The target is a methyl-accepting chemotaxis protein from Peribacillus, and the sequence may be just one domain of it.

Target sequence: MLEQMKSINLSVDMADKGLTPLVFSATKIKEISTLITDISGQTNLLALNAAIEAARAGEHGKGFAVVAEEVRKLADQTKQSANNIHKLGPLIIFKL
Starting binder, 81 residues: NPPPGGPSPADRALEEQRRMLESVLAQLKRELEKLKRNLADVKSQGPDSPDAKKLIEWLEQLIRQWESVIRAIEEHLAAMD

Here is the predicted structure of the unmutated complex.
């Protein structure tokens, strides 16, 4: 009985001193990863729309086609960053 | 009072989170600058055509959303101090 109460107190002390800030930060990192994933998707939609407008413009749309390809590359890079953050949050917690 | 014997596992995990966020923040800021350059290029090529107006509007909205995400990361990094 007394040993169980001491173990509970040690667990509470460890949470207060170390784990609570880490869990809070991991939760915020997951929210940030979701936001980055969302802008990656919107960036990809912009690239698609720019490519459609370039195709409609024919020869006059070549400048917009360059923008479409650059924006598509940004979307891919941004999605990869979001995936890296998403994988890291839970892994850091489990290493405790 | 001498310091404890080095950072705890939780402190190391928080520092790894900070480094990852700082790396992603730097990358997003570089990509935001590329978006801003693309916007300027489109504007210089004849901003009054209907196609250019649509692209400008979409890029401006996207830039605002990128700026919002960057601010969220900066706020969290500041809160980690």
């Amino acid at each position: 009985m007394l040993e169980q109460m001491k173990s509970i107190n040690l667990s509470v002390d460890m949470a207060d001193k170390g784990l609570t800030p880490l869990v809070f930060s991991a939760t915020k990192i997951k929210e940030i990863s979701t936001l980055i994933t969302d802008i990656s998707g919107q960036t990809n939609l912009l690239a698609l729309n720019a490519a459609i407008e370039a195709a409609r413009a024919g020869e006059h749309g070549k400048g917009f086609a360059v923008v479409a390809e650059e924006v598509r590359k940004l979307a891919d890079q941004t999605k990869q960053s979001a995936n890296n953050i998403h994988k890291l949050g839970p892994l850091i917690i489990f290493k405790l | 009072n001498p310091p404890p014997g080095g950072p705890s596992p939780a402190d190391r995990a928080l520092e790894e989170q900070r480094r990852m966020l700082e790396s992603v923040l730097a990358q997003l800021k570089r990509e935001l600058e590329k978006l801003k350059r693309n916007l300027a290029d489109v504007k210089s090529q004849g901003p009054d055509s209907p196609d250019a107006k649509k692209l400008i509007e979409w890029l401006e909205q996207l830039i605002r959303q990128w700026e919002s995400v960057i601010r969220a990361i900066e706020e969290h990094l500041a809160a980690m101090d």

Everything below, structures and binding outcomes alike, is estimated by computer from predicted interfaces; nobody has measured any of it.

The first mutant is Q17→M/L55→E. Binder Q17, on the first helix, hydrogen-bonds to the target's S25 and packs against its I29 and I92. Binder L55, on the second helix, sits against the target's F64 and V67. The double mutant ranks far lower, so the baseline stays as it is. The model no longer places the complex reliably, so there are no new contacts to read. A likely factor is the acid at 55, which puts a charge where a greasy side chain met F64 and V67, but methionine also gives up glutamine's polar group, and the pair can't be separated here.

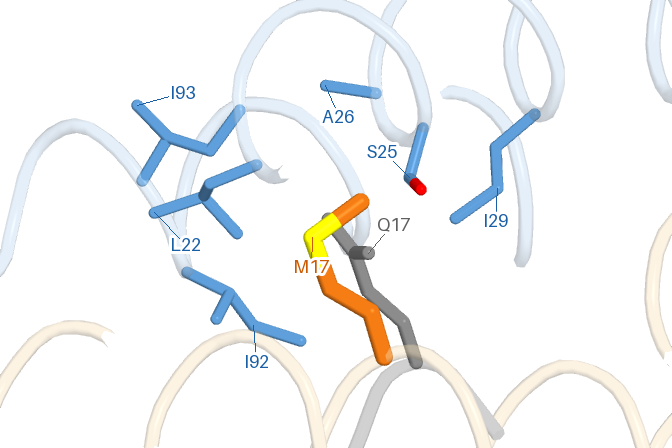
Close-up of Q17→M, old side chain gray, new one orange, and target residues including S25, I29 and I92 in blue. Here and below, any dashes link polar atoms that lie close in one sampled model; a bond that most other predictions lack is treated as absent in the text.

Next comes L62→S/H76→E, both on the binder's second helix. L62 packs on the target's Q42, T43 and L46. H76 hydrogen-bonds to the target's S25 and also lies against K28 and I32. The modelled interaction gets much weaker, and the baseline is kept. Again the pose is too uncertain to say what S62 and E76 touch. Serine is small and polar, so losing leucine's bulk beside L46 probably hurts; how much the histidine swap adds is unknown.

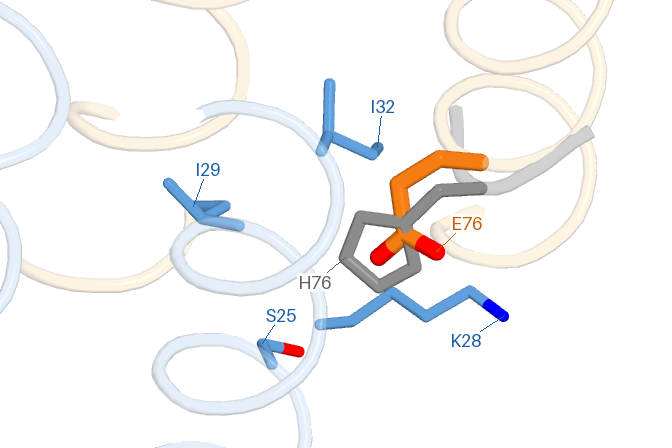
Close-up of H76→E with the target's S25, K28, I29 and I32.

Q17→N tests binder position 17 alone. The baseline glutamine makes that hydrogen bond to S25 while packing on I29 and I92. This mutant is predicted to bind more weakly, and the baseline doesn't change. No trustworthy placement comes out for N17. Asparagine keeps the same amide but is one carbon shorter, so it may not manage both the polar contact and the packing.

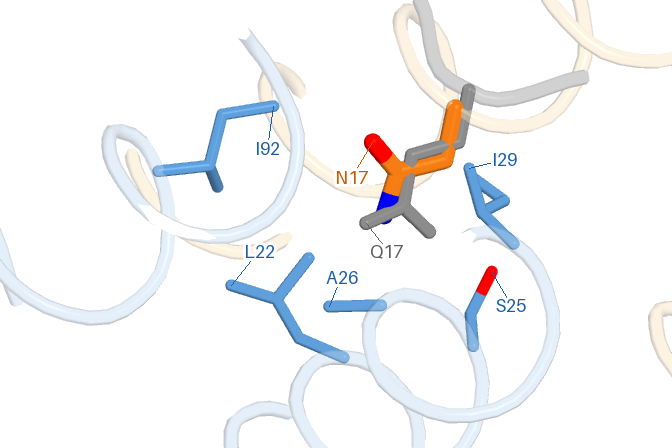
Close-up of Q17→N with the target's L22, S25, A26, I29 and I92.

A13→F/L59→R touches both helices. Binder A13 packs on the target's L22, and binder L59 packs on its L46. The mutant ranks far lower, leaving the baseline alone. The model loses confidence in where the binder sits. Phenylalanine is much larger than alanine and arginine brings a charge to a leucine contact; either could be the problem, and nothing here says which.

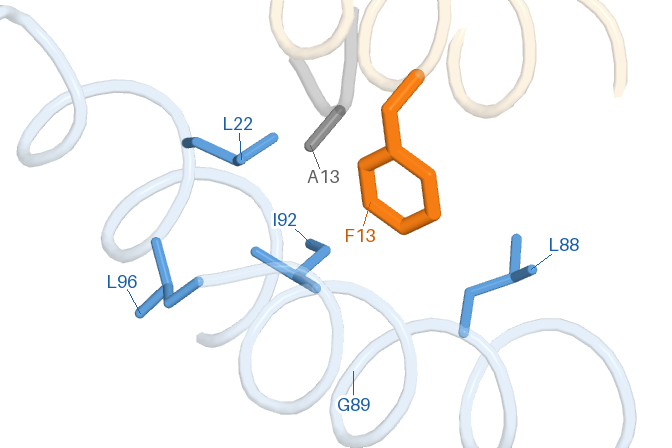
Close-up of A13→F with the target's L22, L88, G89, I92 and L96.

Now a single mutation on the second helix, Q65→S. The old glutamine hydrogen-bonds to the target's Q42. This mutant is predicted to bind more tightly, and S65 joins the baseline. The shorter serine still hydrogen-bonds to Q42. The contact list therefore doesn't explain the gain; it only shows that a smaller polar side chain is enough to keep this bond.

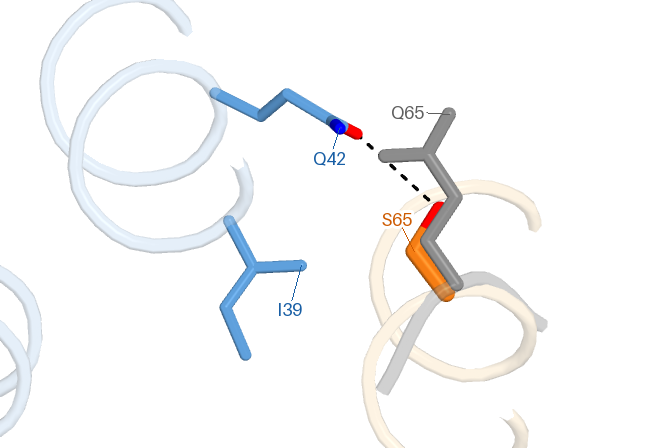
Close-up of Q65→S with the target's I39 and Q42.

L14→F/L21→W enlarges two first-helix leucines. Binder L14 packs on the target's P21 and L22, and binder L21 packs on I29. The modelled interaction becomes far weaker, so both leucines stay. The new rings have no dependable position in the model. Both replacements are still hydrophobic, so the likelier trouble is size: the space beside P21, L22 and I29 may already be filled.

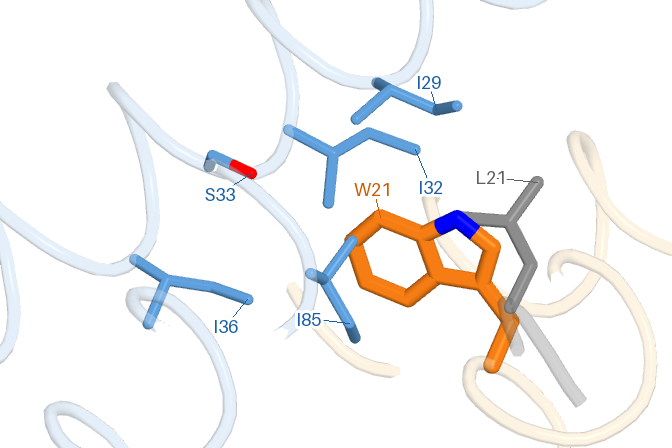
Close-up of L21→W with the target's I29, I32, S33, I36 and I85.

I73→R/M80→R puts two positive charges on the binder's second helix. I73 packs on the target's I32, while M80 only grazes S25. The outcome is a steep drop in rank, and the baseline holds. Neither arginine can be placed with confidence. The change at 73 looks the more costly, since it swaps a greasy contact with an isoleucine for a charge, though the two mutations aren't tested apart.

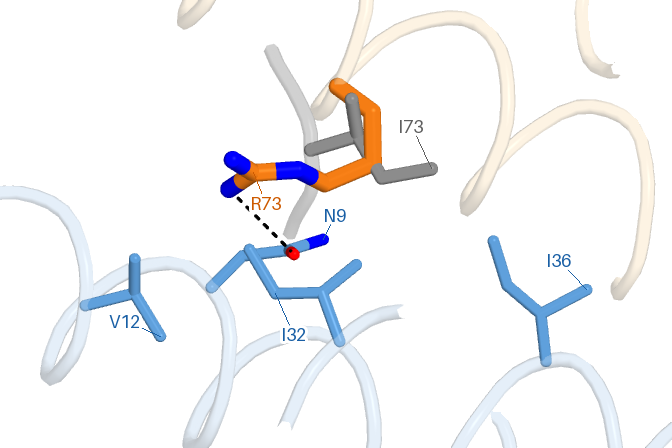
Close-up of I73→R with the target's N9, V12, I32 and I36.

With N38→R/W66→H, the first-helix N38 starts with only marginal contact to the target's V67, E70 and V71. The second-helix W66 does much more, packing on I39 and T78 and hydrogen-bonding to T43. The mutant ranks lower and the baseline is unchanged. This time the contacts can be read: H66 just skims I39 and T43 and loses the hydrogen bond, while R38 comes only loosely near E70. The smaller ring at 66 probably accounts for much of the loss.

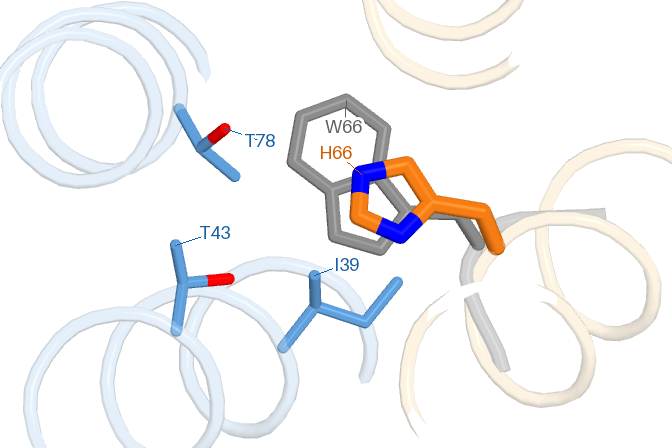
Close-up of W66→H with the target's I39, T43 and T78.

Q17→E/E31→Y changes two first-helix positions. Q17 has the S25, I29 and I92 contacts described above; E31 packs on the target's L74 and hydrogen-bonds to T78. This mutant is predicted to bind far more weakly, and is set aside. There is no reliable pose for either new residue. Glutamate is about glutamine's size but charged, which may be a poor fit beside I29 and I92. The tyrosine's share can't be judged from this pair.

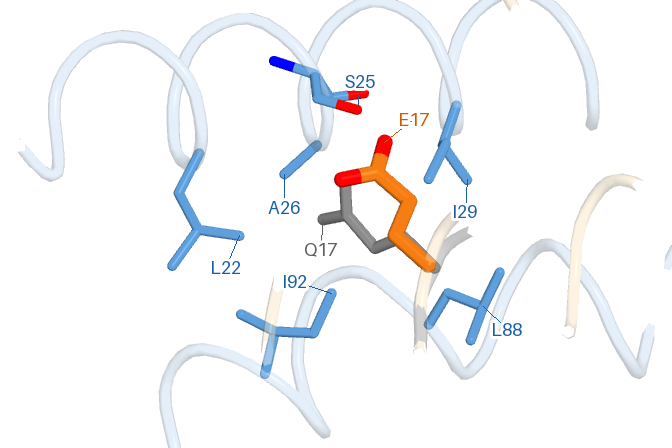
Close-up of Q17→E, laid onto the earlier design's pose, with the target's L22, S25, A26, I29, L88 and I92.

D51→R/L59→M works on the second helix. Binder D51 packs on the target's F64 but sits close to E53, acid against acid. L59 packs on L46. The modelled interaction gets stronger, and both mutations enter the baseline. R51 now forms a salt bridge with E53, though it also sits near the target's R56, a like charge. M59 keeps the L46 contact. Elsewhere, the binder's Q27 gains a hydrogen bond to the backbone of the target's Q77, while S65 loses its bond to Q42. Relieving the clash of acids is a plausible reason, but methionine may contribute too.

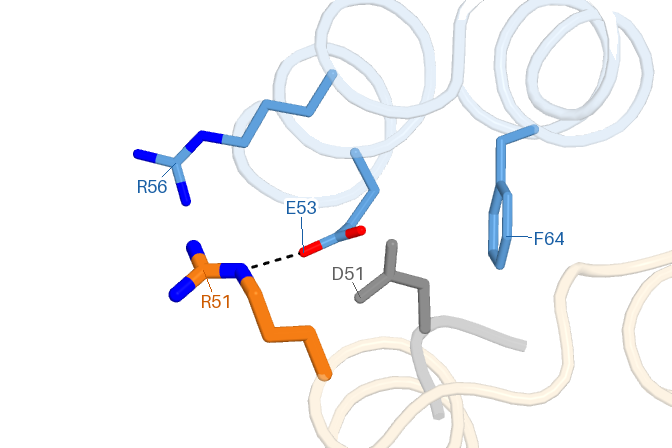
Close-up of D51→R with the target's E53, R56 and F64.

E31→Y/R51→Q revisits two positions. E31, on the first helix, packs on the target's L74 and bonds to T78; R51 has the salt bridge to E53 and the unfavorable nearness to R56. The mutant ranks higher, so Y31 and Q51 are carried forward. Y31 packs on L74 and Q77, giving up the T78 bond. Q51 packs on E53 and F64 with no charge of its own. The S65 bond to Q42 returns, the Q27 bond to the backbone of Q77 goes, and packing shifts slightly around M20 and V24. One reading is that tyrosine's broad ring suits L74 better than an acid does, but the mutations arrive together.

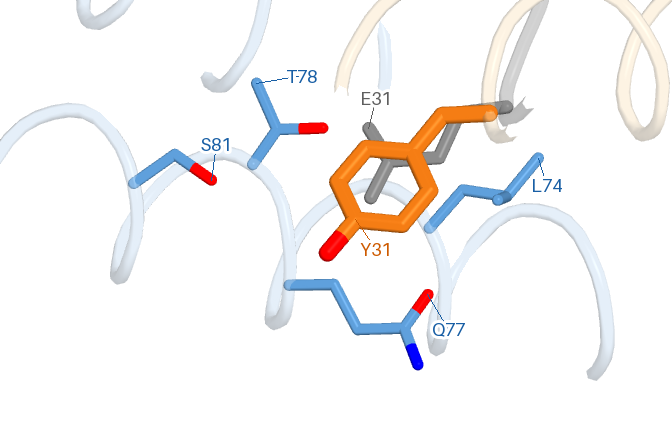
Close-up of E31→Y with the target's L74, Q77, T78 and S81.

Y31→N/W66→H follows. In the baseline, Y31 lies against the target's L74 and Q77, and W66 packs on I39 and T78 with its hydrogen bond to T43. The pair is predicted to bind far more weakly, and the baseline stands. N31 still packs on L74 and bonds to T78, but H66 has only faint contact with I39 and T43. The binder also loses M20's packing on I85, Q27's bond to S81 and V42's packing on V67. Less aromatic surface at both positions is the likely cause, with the shares unresolved.

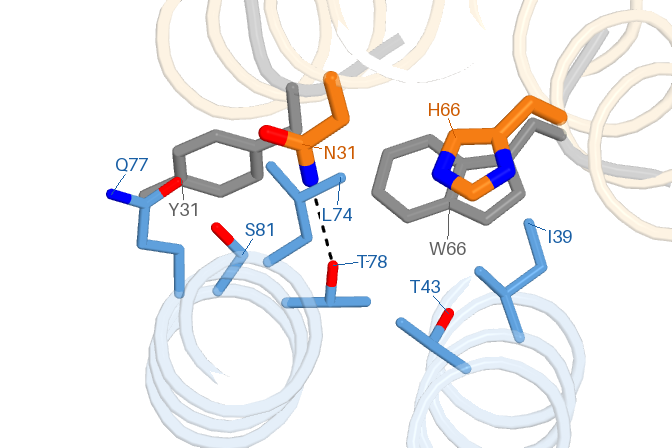
Close-up of Y31→N and W66→H with the target's I39, T43, L74, Q77, T78 and S81.

Q45→N/H76→W pairs a first-helix residue that packs on the target's G63 with the second-helix histidine that bonds to S25 and packs on K28 and I32. The mutant falls far down the ranking, and the baseline is retained. The model can't settle on a pose. Tryptophan is much bulkier than histidine, so crowding near S25 is a reasonable guess, but Q45→N is not ruled out.

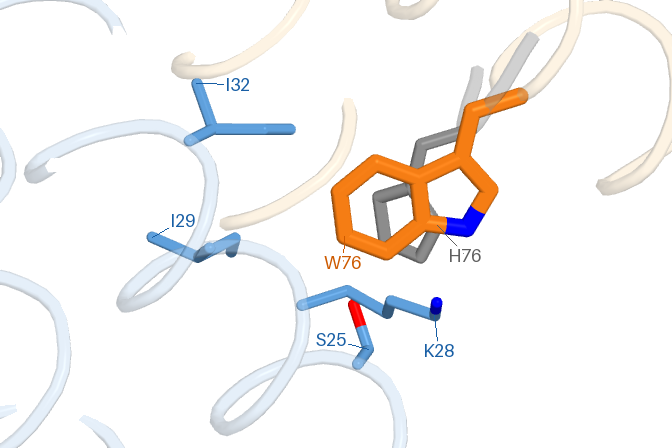
Close-up of H76→W, laid onto the earlier design's pose, with the target's S25, K28, I29 and I32.

A10→T/Q45→F adds bulk on the first helix. A10 makes only slight contact with the target's G18, L19, L22 and L96, and Q45 packs on G63. The modelled interaction is about as strong as before, so the baseline remains. T10 now packs on L22 and F45 still packs on G63, while S65 loses its bond to Q42. The small gain and the small loss may roughly cancel.

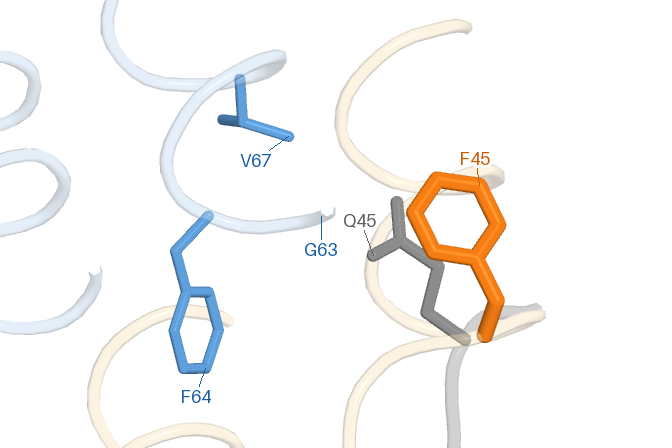
Close-up of Q45→F with the target's G63, F64 and V67.

L28→Q/L62→F alters one leucine on each helix. Binder L28 packs on the target's I36, and binder L62 packs on Q42, T43 and L46. This mutant is predicted to bind much more weakly, leaving both leucines in place. No new contacts can be trusted. Glutamine puts a polar group against I36, and phenylalanine changes the size and shape of the side chain at 62; either might be responsible.

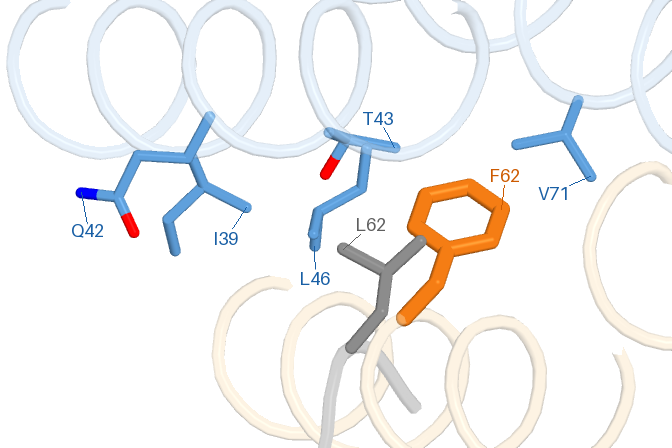
Close-up of L62→F with the target's I39, Q42, T43, L46 and V71.

L35→I is a lone, conservative mutation on the first helix, where L35 packs on the target's L74. The mutant ranks about level with the baseline, which is not replaced. I35 touches L74 more lightly, yet the prediction hardly moves. The two side chains are equally greasy and the same size, which fits a neutral result.

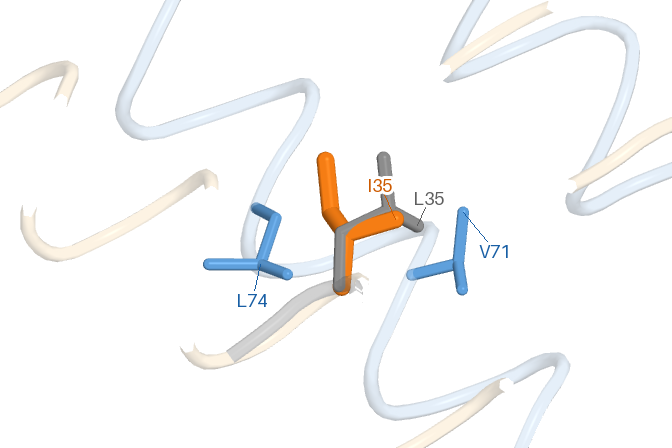
Close-up of L35→I with the target's V71 and L74.

Q17→R returns to the first-helix glutamine, still bonded to S25 and packed on I29 and I92. The modelled interaction gets far weaker, and the baseline keeps Q17. R17 has no dependable pose. Arginine is longer and positively charged, and a charge beside two isoleucines is probably unwelcome.

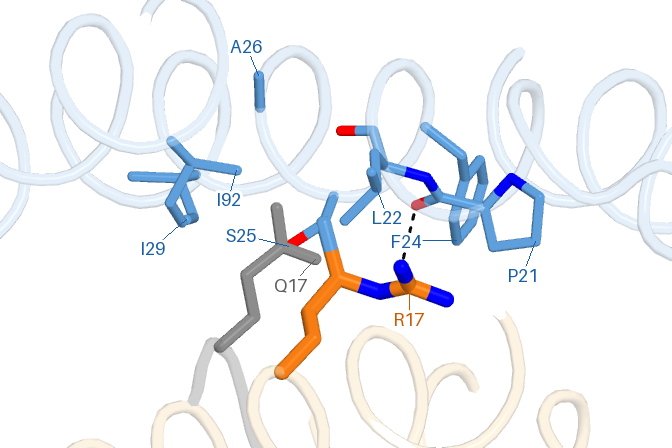
Close-up of Q17→R with the target's P21, L22, S25, I29 and I92, among others.

The overall best is therefore the mutant that brought in Y31 and Q51. Relative to the start it carries E31→Y, D51→Q, L59→M and Q65→S, and it is predicted to bind far more tightly.

Final binder: NPPPGGPSPADRALEEQRRMLESVLAQLKRYLEKLKRNLADVKSQGPDSPQAKKLIEWMEQLIRSWESVIRAIEEHLAAMD

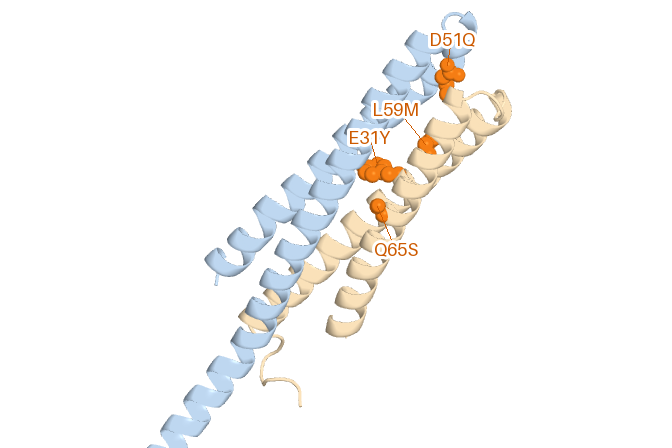
The whole final complex, target pale blue and binder pale orange, with the side chains that differ from the start as orange spheres.

So what does this target want? The predictions favor two helices lined with mid-sized greasy side chains, with a few well-placed polar groups among them. Binder position 17 is the clearest case: glutamine bonds to S25 and packs on I29 and I92, and N and R each do worse alone, while M and E fail in company. Keep glutamine there.

Binder W66 is worth keeping for its aromatic bulk and its bond to T43, since both mutants carrying histidine fall, though each has a second mutation. L14, L21, L28, L55, L62 and I73 all face mostly hydrophobic target surface. Every pair that disturbs them does badly, so the cautious choice is to keep them, avoiding charge at 55 and 73 and extra bulk at 14 and 21. A13 probably needs to stay small, and H76 seems best left alone, with the same caveat about pairs.

Some positions have more room. At 65, a small serine is predicted to beat glutamine. At 51, near both E53 and R56, the acid looks like the poorest choice, and neutral glutamine is in the best design. Position 59 accepts methionine against L46, while arginine there appears only in a failed pair. Position 31 seems to favor tyrosine against L74 and Q77, although its one success came alongside the change at 51. Leucine or isoleucine serves about equally at 35, and the 10 and 45 pair tolerates added bulk without any predicted benefit.